# Side-chain choices in a minibinder for brine shrimp profilin

This site on profilin from Artemia franciscana poses a mixed chemical problem. Acidic side chains sit beside nonpolar ones on a helix, while neighboring strands and loops expose aromatic rings, hydroxyls and backbone groups. A binder has to cover the greasy parts while compensating polar groups for the water they lose.

The target sequence is: MSTWNNYVEIELLSNGISEGAIIGTDGAVWGKSKTFPATAAELKAFISKFEDLEALAESGIIMGGTKYFYLSSDHDVIRASKGTDSLHAMKLKKLYIIALYNNQECPTPKAANTVEKLGNYLAQYGH

The starting design, an 84-residue minibinder that meets the site with two helices, is: NDDREPTEEEIEEQERLMREFQLFAEEVREMLVSALRSGKISREQFMRFVRMISSAREAMLRKPRIRIIRQAIGVLRTIKAILQ

This is the structural model for those sequences.
């Protein structure tokens, strides 16, 4: 298991996140959960939409064939959902963190804190 | 008083209302996309409604109290009424 897979397993999945990935800005997967469902095409589409609020709001984010409807965003964070299935993504300088979770099993504030804690940690090491 | 600690009963109601908001927001966003694609509203109007919903959600999450969550649901109800 790669060091990047360990970040996903230890920092995300152990805290209630269902599936997670860390991807480079070119769409390459640096680490992921074993059953992370997104295709390469879905990851590239996600990256292209991250800076495009109108596209996010109109078409959402598709991961594993599930369309997550746009909820809100900040400078570096996008939030989306399909019913209780939820997506929290965070952009860093060199990578994105993507977390998929069920909001009845992991409350949204906990999921956000979990992802952003990992993101802030990676950022202080230059990522 | 929104500043005092909520009771367990109030926390349960807050969680119920937050789930209601999320399902209703999804419904309203689908209506907005449909209205945009059918030409009923412009892209400018579409984005204005999207931002209204996002702002209501963020206000609700910043201080999740029954009154504030109900205000956020009210924003959704207003937008739905406008689209109908």
């Amino acid at each position: 298991m790669s060091t990047w897979n360990n970040y996903v397993e230890i920092e995300l999945l152990s805290n209630g996140i269902s599936e997670g990935a860390i991807i480079g800005t070119d769409g390459a997967v640096w680490g992921k959960s074993k059953t992370f469902p997104a295709t390469a095409a879905e990851l590239k589409a996600f990256i292209s939409k991250f800076e495009d609020l109108e596209a996010l709001a109109e078409s959402g984010i598709i991961m594993g064939g599930t369309k997550y409807f746009y909820l809100s965003s900040d400078h570096d964070v996008i939030r989306a959902s399909k019913g209780t299935d939820s997506l929290h993504a965070m952009k860093l300088k060199k990578l994105y963190i993507i977390a998929l979770y069920n909001n009845q099993e992991c409350p949204t504030p906990k999921a956000a804190n979990t992802v952003e804690k990992l993101g802030n940690y990676l950022a202080q090491y230059g990522h | 008083n929104d500043d005092r600690e909520p009771t367990e009963e109030e926390i349960e109601e807050q969680e119920r209302l937050m789930r209601e908001f999320q399902l209703f927001a999804e419904e309203v966003r689908e209506m907005l996309v449909s209205a945009l694609r059918s030409g009923k509203i412009s892209r400018e109007q579409f984005m204005r409604f999207v931002r209204m919903i996002s702002s209501a959600r963020e206000a609700m999450l910043r201080k999740p109290r029954i009154r504030i969550i109900r205000q956020a649901i009210g924003v959704l109800r207003t937008i739905k009424a406008i689209l109908q």

All structures and binding outcomes here are computed predictions, not measurements. Each mutant is compared with its parent, the best design up to that point.

## Phe46 to Gln

Can a polar amide replace Phe46 in the binder's second helix?

The mutation is predicted to impair binding severely. Phe46 rests against the target's Ala57 and Glu58, whereas the Gln mutant cannot be placed reliably. Lost nonpolar packing is a plausible cause, and the parent stays.

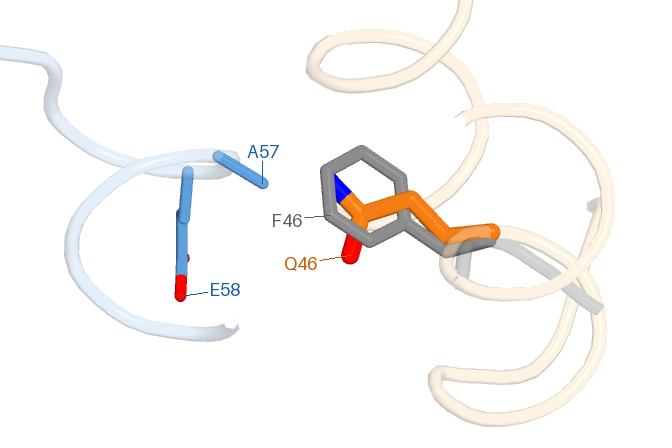
Phe46 to Gln is overlaid on the parent's pose, with the old side chain gray, the new one orange, and target Ala57 and Glu58 blue. These views use one predicted model apiece and draw its polar contacts as dashes; only those that persist from model to model count as bonds in the text.

## Phe46 to Asp

What does an acid do at the same position?

Asp is also predicted to impair binding greatly and is dropped. No dependable complex emerges, but it would remove the ring and probably put a negative charge near target Glu58.

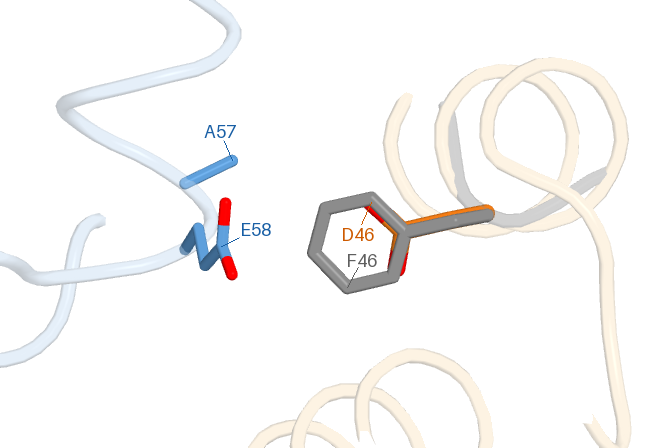
Phe46 to Asp is overlaid on the parent's pose beside target Ala57 and Glu58.

## Phe46 to Ile

Is a different hydrophobic side chain enough here?

No, a large impairment is predicted, so Phe46 remains. The mutant's placement is uncertain, which suggests that covering target Ala57 and Glu58 takes the ring's size or shape as well as its greasiness.

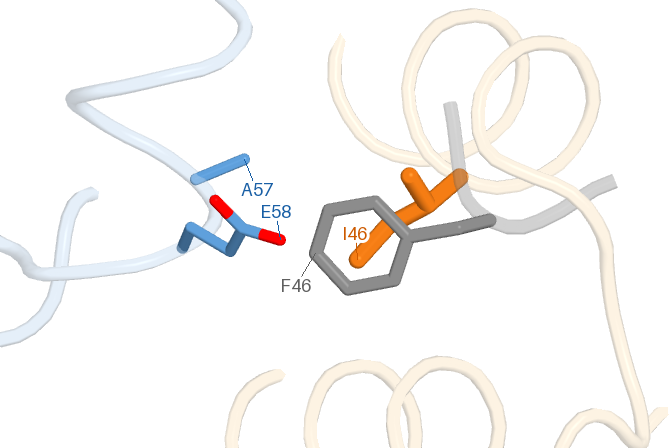
Phe46 to Ile is shown with target Ala57 and Glu58.

## Val33 to Glu

What happens when Val33, in the binder's first helix, becomes Glu?

Predicted binding is essentially unchanged, and the parent is retained. Val33 lies against target Glu58, while Glu33 only grazes target Phe69. The first helix loses contacts with target Tyr70, Ser81 and Gly83, but the second gains packing against Leu53, Ser73 and Arg79, perhaps in compensation.

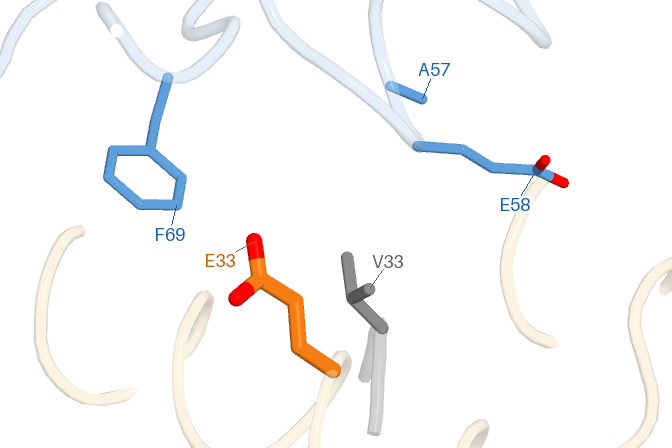
Val33 to Glu is shown with target Ala57, Glu58 and Phe69.

## Glu58 to Lys

What follows from reversing the charge of the binder's own Glu58, in the second helix?

Lys is predicted to improve binding greatly, and this mutant becomes the parent. The old Glu touches and hydrogen-bonds to target Ser72. Lys instead bonds to the backbone of target Ser73 and forms a salt bridge with Asp74. Offering that acidic loop residue an opposite charge probably outweighs the first-helix contacts lost with target Glu58, Leu71 and Ser81.

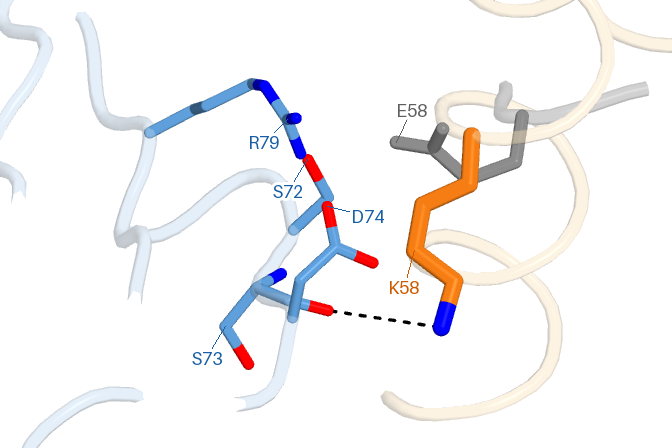
Binder Glu58 to Lys is shown with target Ser72, Ser73, Asp74 and Arg79.

## Met47 to Lys

Does Lys suit position 47 of the same helix?

Here it is predicted to impair binding sharply, so Met stays. Met47 nestles against target Leu53 and Glu54, and the mutant has no trustworthy bound arrangement. Although Glu54 is acidic, nonpolar contact seems to matter more than a possible charge pair.

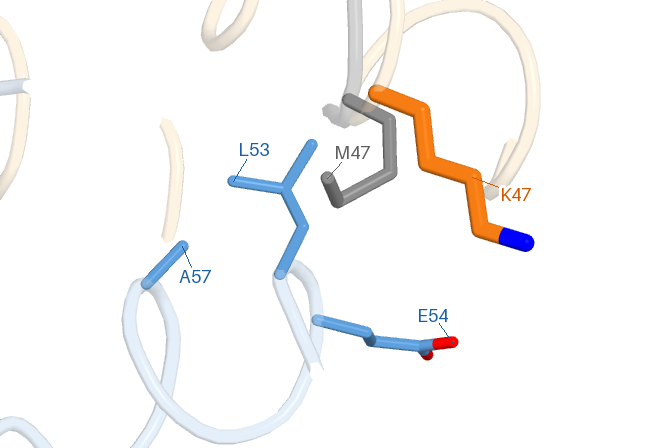
Met47 to Lys is shown with target Leu53, Glu54 and Ala57.

## Glu26 to Phe

How does an aromatic ring fare in place of the first helix's Glu26?

It is predicted to impair binding and is not kept. Glu26 lies along target Phe69 and Lys82, pairs with the Lys82 charge and hydrogen-bonds to the Gly83 backbone. Phe retains only the Phe69 contact. The binder shifts, making new backbone bonds to target Glu58 and Leu71 but leaving Asn103, Pro107 and Pro109, possibly because its polar anchor is gone.

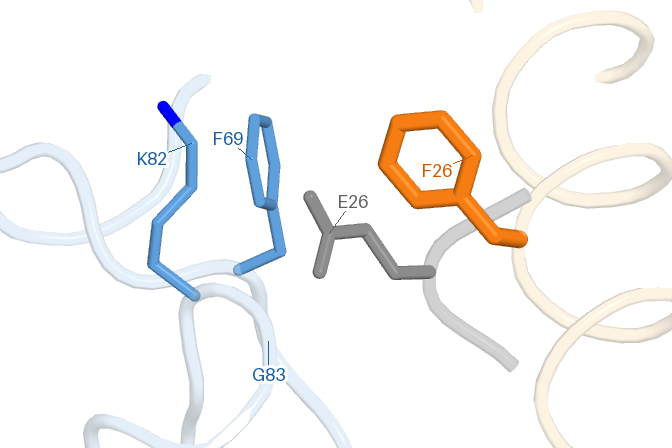
Glu26 to Phe is shown with target Phe69, Lys82 and Gly83.

## Phe46 to Pro

What is the effect of Pro at binder position 46?

The prediction is a severe impairment, with no reliable complex, and the parent stands. Pro removes the ring that covers target Ala57. It also lacks the backbone NH used in helical hydrogen bonding, so it may distort the second helix.

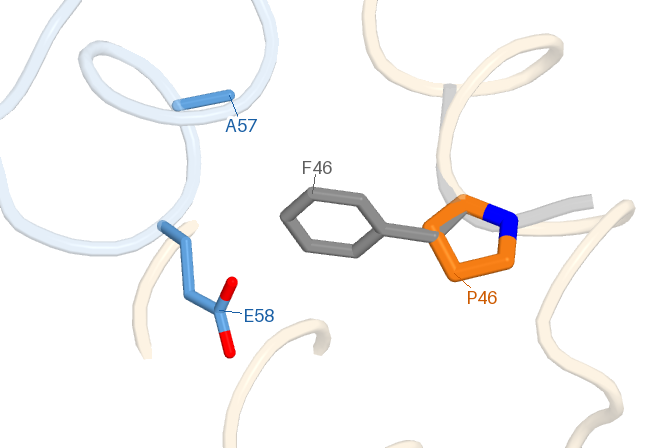
Phe46 to Pro is overlaid on the parent's pose beside target Ala57 and Glu58.

## Gln22 to Ile

Can Ile take over from Gln22 in the binder's first helix?

The swap is predicted to impair binding heavily, so Gln stays. Gln22 fits against target Leu71 and Ser81 and hydrogen-bonds to Ser86, Asn103 and the Gly83 backbone. Ile, whose side chain cannot hydrogen-bond, merely brushes Gly83. Binder Glu15, Met18 and Arg19 also lose their packing, suggesting that Gln22 holds this stretch of helix down.

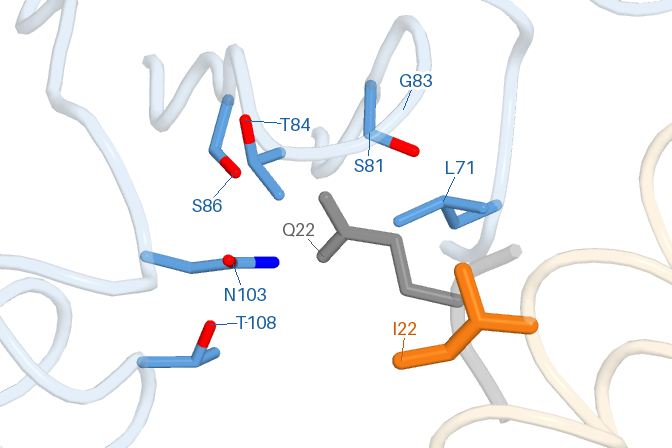
Gln22 to Ile is shown with target residues including Leu71, Ser81, Gly83, Ser86 and Asn103.

## Ala25 to Ser

What does adding a hydroxyl to the first helix's Ala25 do?

Ser is predicted to impair binding greatly and is set aside. Ala25 lightly touches target Leu71, while Ser finds no consistent partner. Other binder residues gain packing on target Glu58 and Leu71, but contacts with Asn103, Pro107 and Pro109 are lost. An unpaired hydroxyl may be costly here, though the local contacts hardly explain so large an effect.

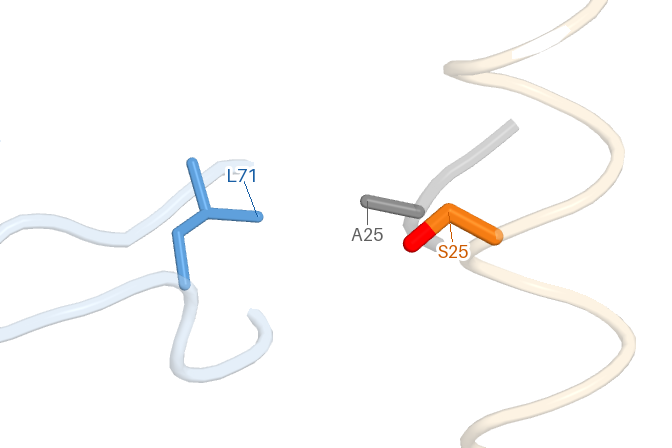
Ala25 to Ser is shown with target Leu71.

## Arg29 to Leu

How does the binder respond when Arg29, in its first helix, becomes Leu?

Predicted binding is strongly impaired, and the parent is unchanged. Arg29 leans on target Tyr70 and hydrogen-bonds to the backbones of Ala57 and Tyr70. Leu offers only packing against target Phe69 and Tyr70, and its shorter, branched shape may fit too poorly to repay the lost bonds.

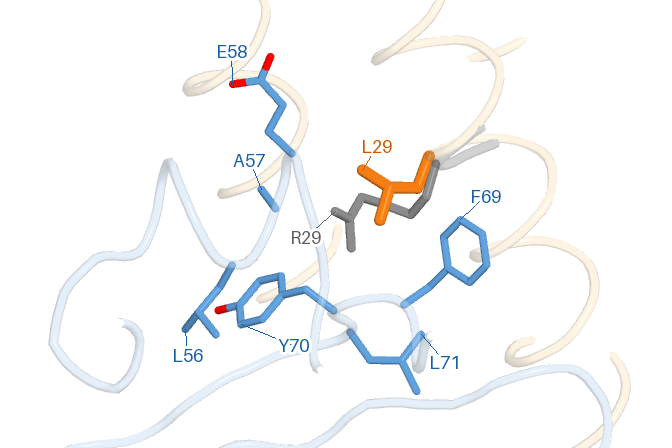
Arg29 to Leu is shown with target residues including Ala57, Phe69, Tyr70 and Leu71.

## Ser54 to Gln

Does the longer Gln suit the place of Ser54 in the binder's second helix?

It is predicted to impair binding severely, so Ser remains. Ser54 sits against target Ser72 and bonds to the Ser73 backbone. The mutant yields no credible docking, perhaps because so close an approach leaves little room for Gln.

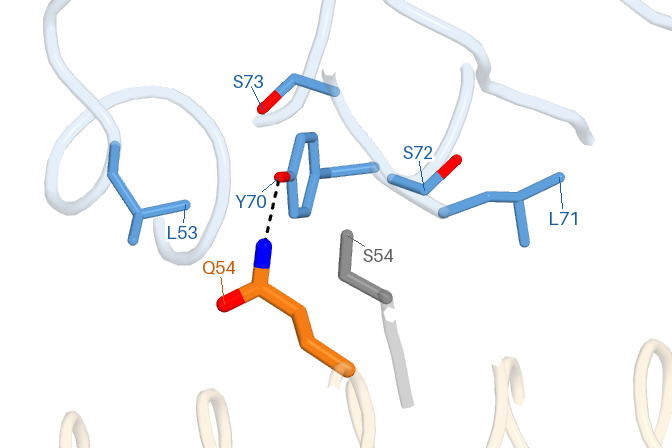
Ser54 to Gln is shown with target Leu53, Tyr70, Leu71, Ser72 and Ser73.

## Arg43 to Leu

What if the second helix's Arg43 becomes nonpolar Leu?

A large impairment of binding is predicted, and Leu is rejected. Arg43 forms salt bridges with target Glu54 and Glu58. Leu can pair with neither, which may be why the mutant's position is unresolved.

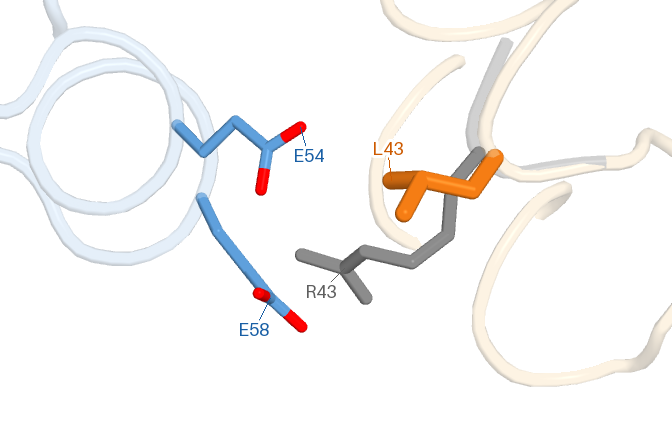
Arg43 to Leu is overlaid on the parent's pose beside target Glu54 and Glu58.

## Arg43 to Asn

Can polar, neutral Asn serve there instead?

It too is predicted to impair binding greatly, again without a reliable complex, so Arg43 stays. Taken together, these mutants suggest that target Glu54 and Glu58 call for a positive charge with long reach.

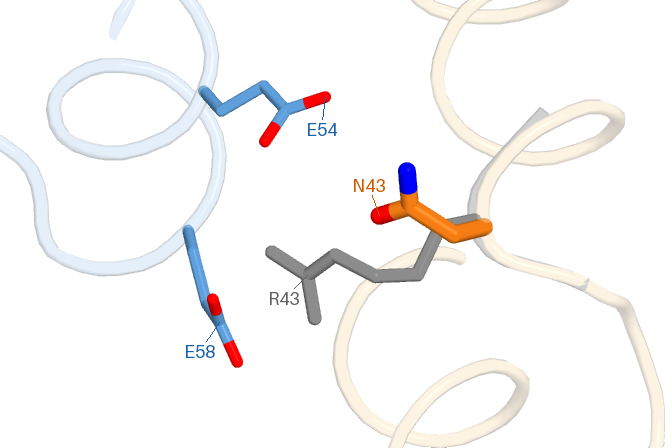
Arg43 to Asn is overlaid on the parent's pose beside target Glu54 and Glu58.

## Glu15 to Asn

What comes of changing Glu15, early in the binder's first helix, to Asn?

The mutation is predicted to improve binding and joins Lys58 in the parent. Both side chains rest on target Pro107, so the contacts do not explain the gain. A shorter, neutral group may simply be easier to hold against the proline ring.

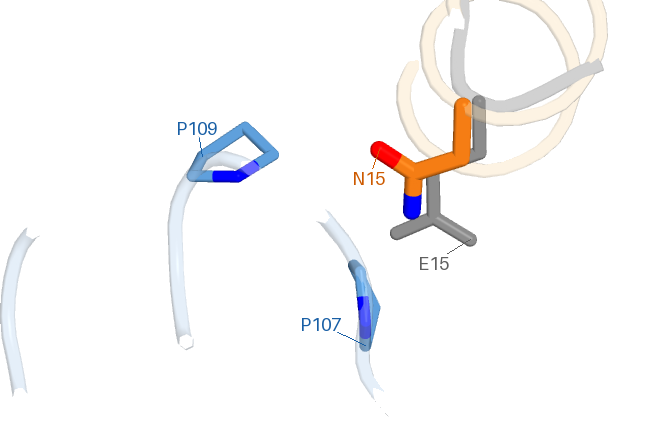
Glu15 to Asn is shown with target Pro107 and Pro109.

## Arg29 to Met

How does Met compare with Arg at binder position 29?

Met is predicted to improve binding and is carried forward. In this parent, Arg29 touches target Tyr70 and bonds to the Tyr70 and Leu71 backbones. Met instead settles against target Ala57. Elsewhere, binder Val33 gains packing on target Glu58, binder Arg43 a salt bridge to target Glu54, and binder Ser54 a hydrogen bond to target Tyr70.

A flexible, unbranched chain may let the helices seat in a way that Leu does not, although Leu is tested in a different parent.

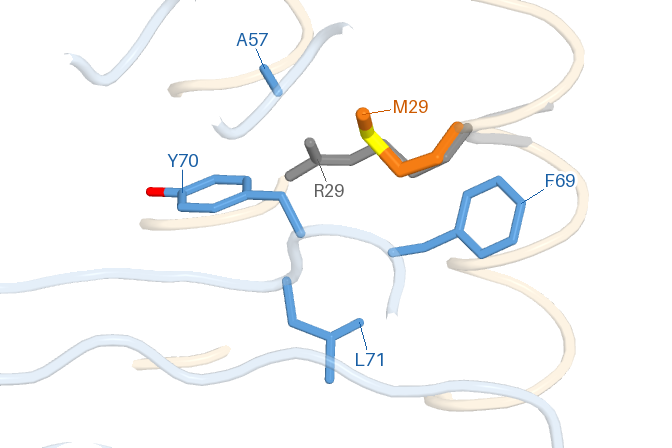
Arg29 to Met is shown with target Ala57, Phe69, Tyr70 and Leu71.

## Glu26 to Leu

Does a nonpolar side chain, Leu, suit binder position 26, a turn away?

Leu is predicted to impair binding sharply and is not adopted. It touches target Phe69, Leu71, Ser81, Lys82 and Gly83, but gives up Glu26's salt bridge to Lys82 and bond to the Gly83 backbone. Binder Val33 and Ser54 also lose packing, while Lys58 gains some. As with Phe, nonpolar contact apparently cannot replace these polar links.

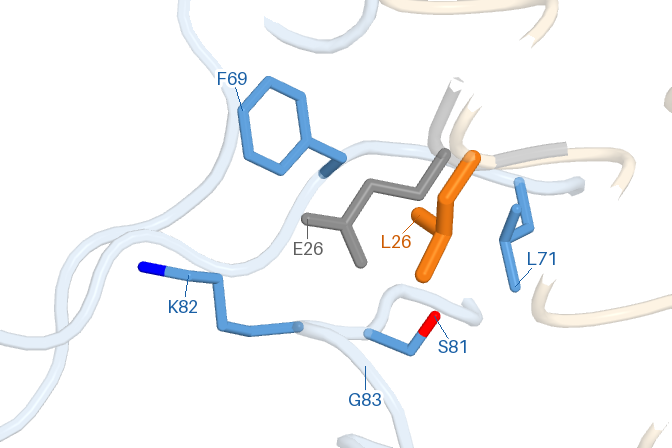
Glu26 to Leu is shown with target Phe69, Leu71, Ser81, Lys82 and Gly83.

## The resulting design

The best design combines Glu58 to Lys, Glu15 to Asn and Arg29 to Met. It is predicted to bind far better than the start, and its interface is modelled with confidence.

Its sequence is: NDDREPTEEEIEEQNRLMREFQLFAEEVMEMLVSALRSGKISREQFMRFVRMISSARKAMLRKPRIRIIRQAIGVLRTIKAILQ

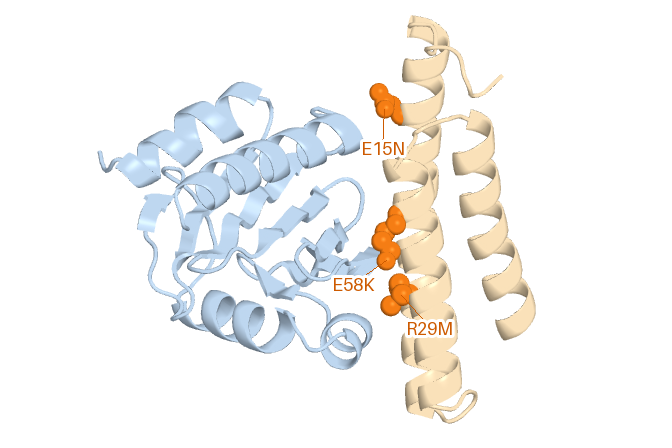
The whole complex shows profilin in pale blue and the binder in pale orange, with binder Asn15, Met29 and Lys58 as orange spheres.

## What does this profilin want from a binder?

On the binder's second helix, the predictions favor positive charges flanking a nonpolar center. Arg43 meets target Glu54 and Glu58, and Lys58 meets target Asp74. Between them, aromatic Phe46 and flexible Met47 cover the target's helix, while small, polar Ser54 fits against its strand.

On the first helix, they favor Gln22 for its hydrogen bonds and Glu26 for its links to target Lys82 and Gly83. They also prefer neutral Asn at 15, small nonpolar Ala at 25 and unbranched Met at 29, while position 33 accepts either Val or Glu.

The predictions argue against hydrophobic replacements at binder positions 22 and 26, a hydroxyl at 25, Leu at 29, a neutral residue at 43, loss of the ring at 46, Lys at 47, the longer Gln at 54 and an acid at 58.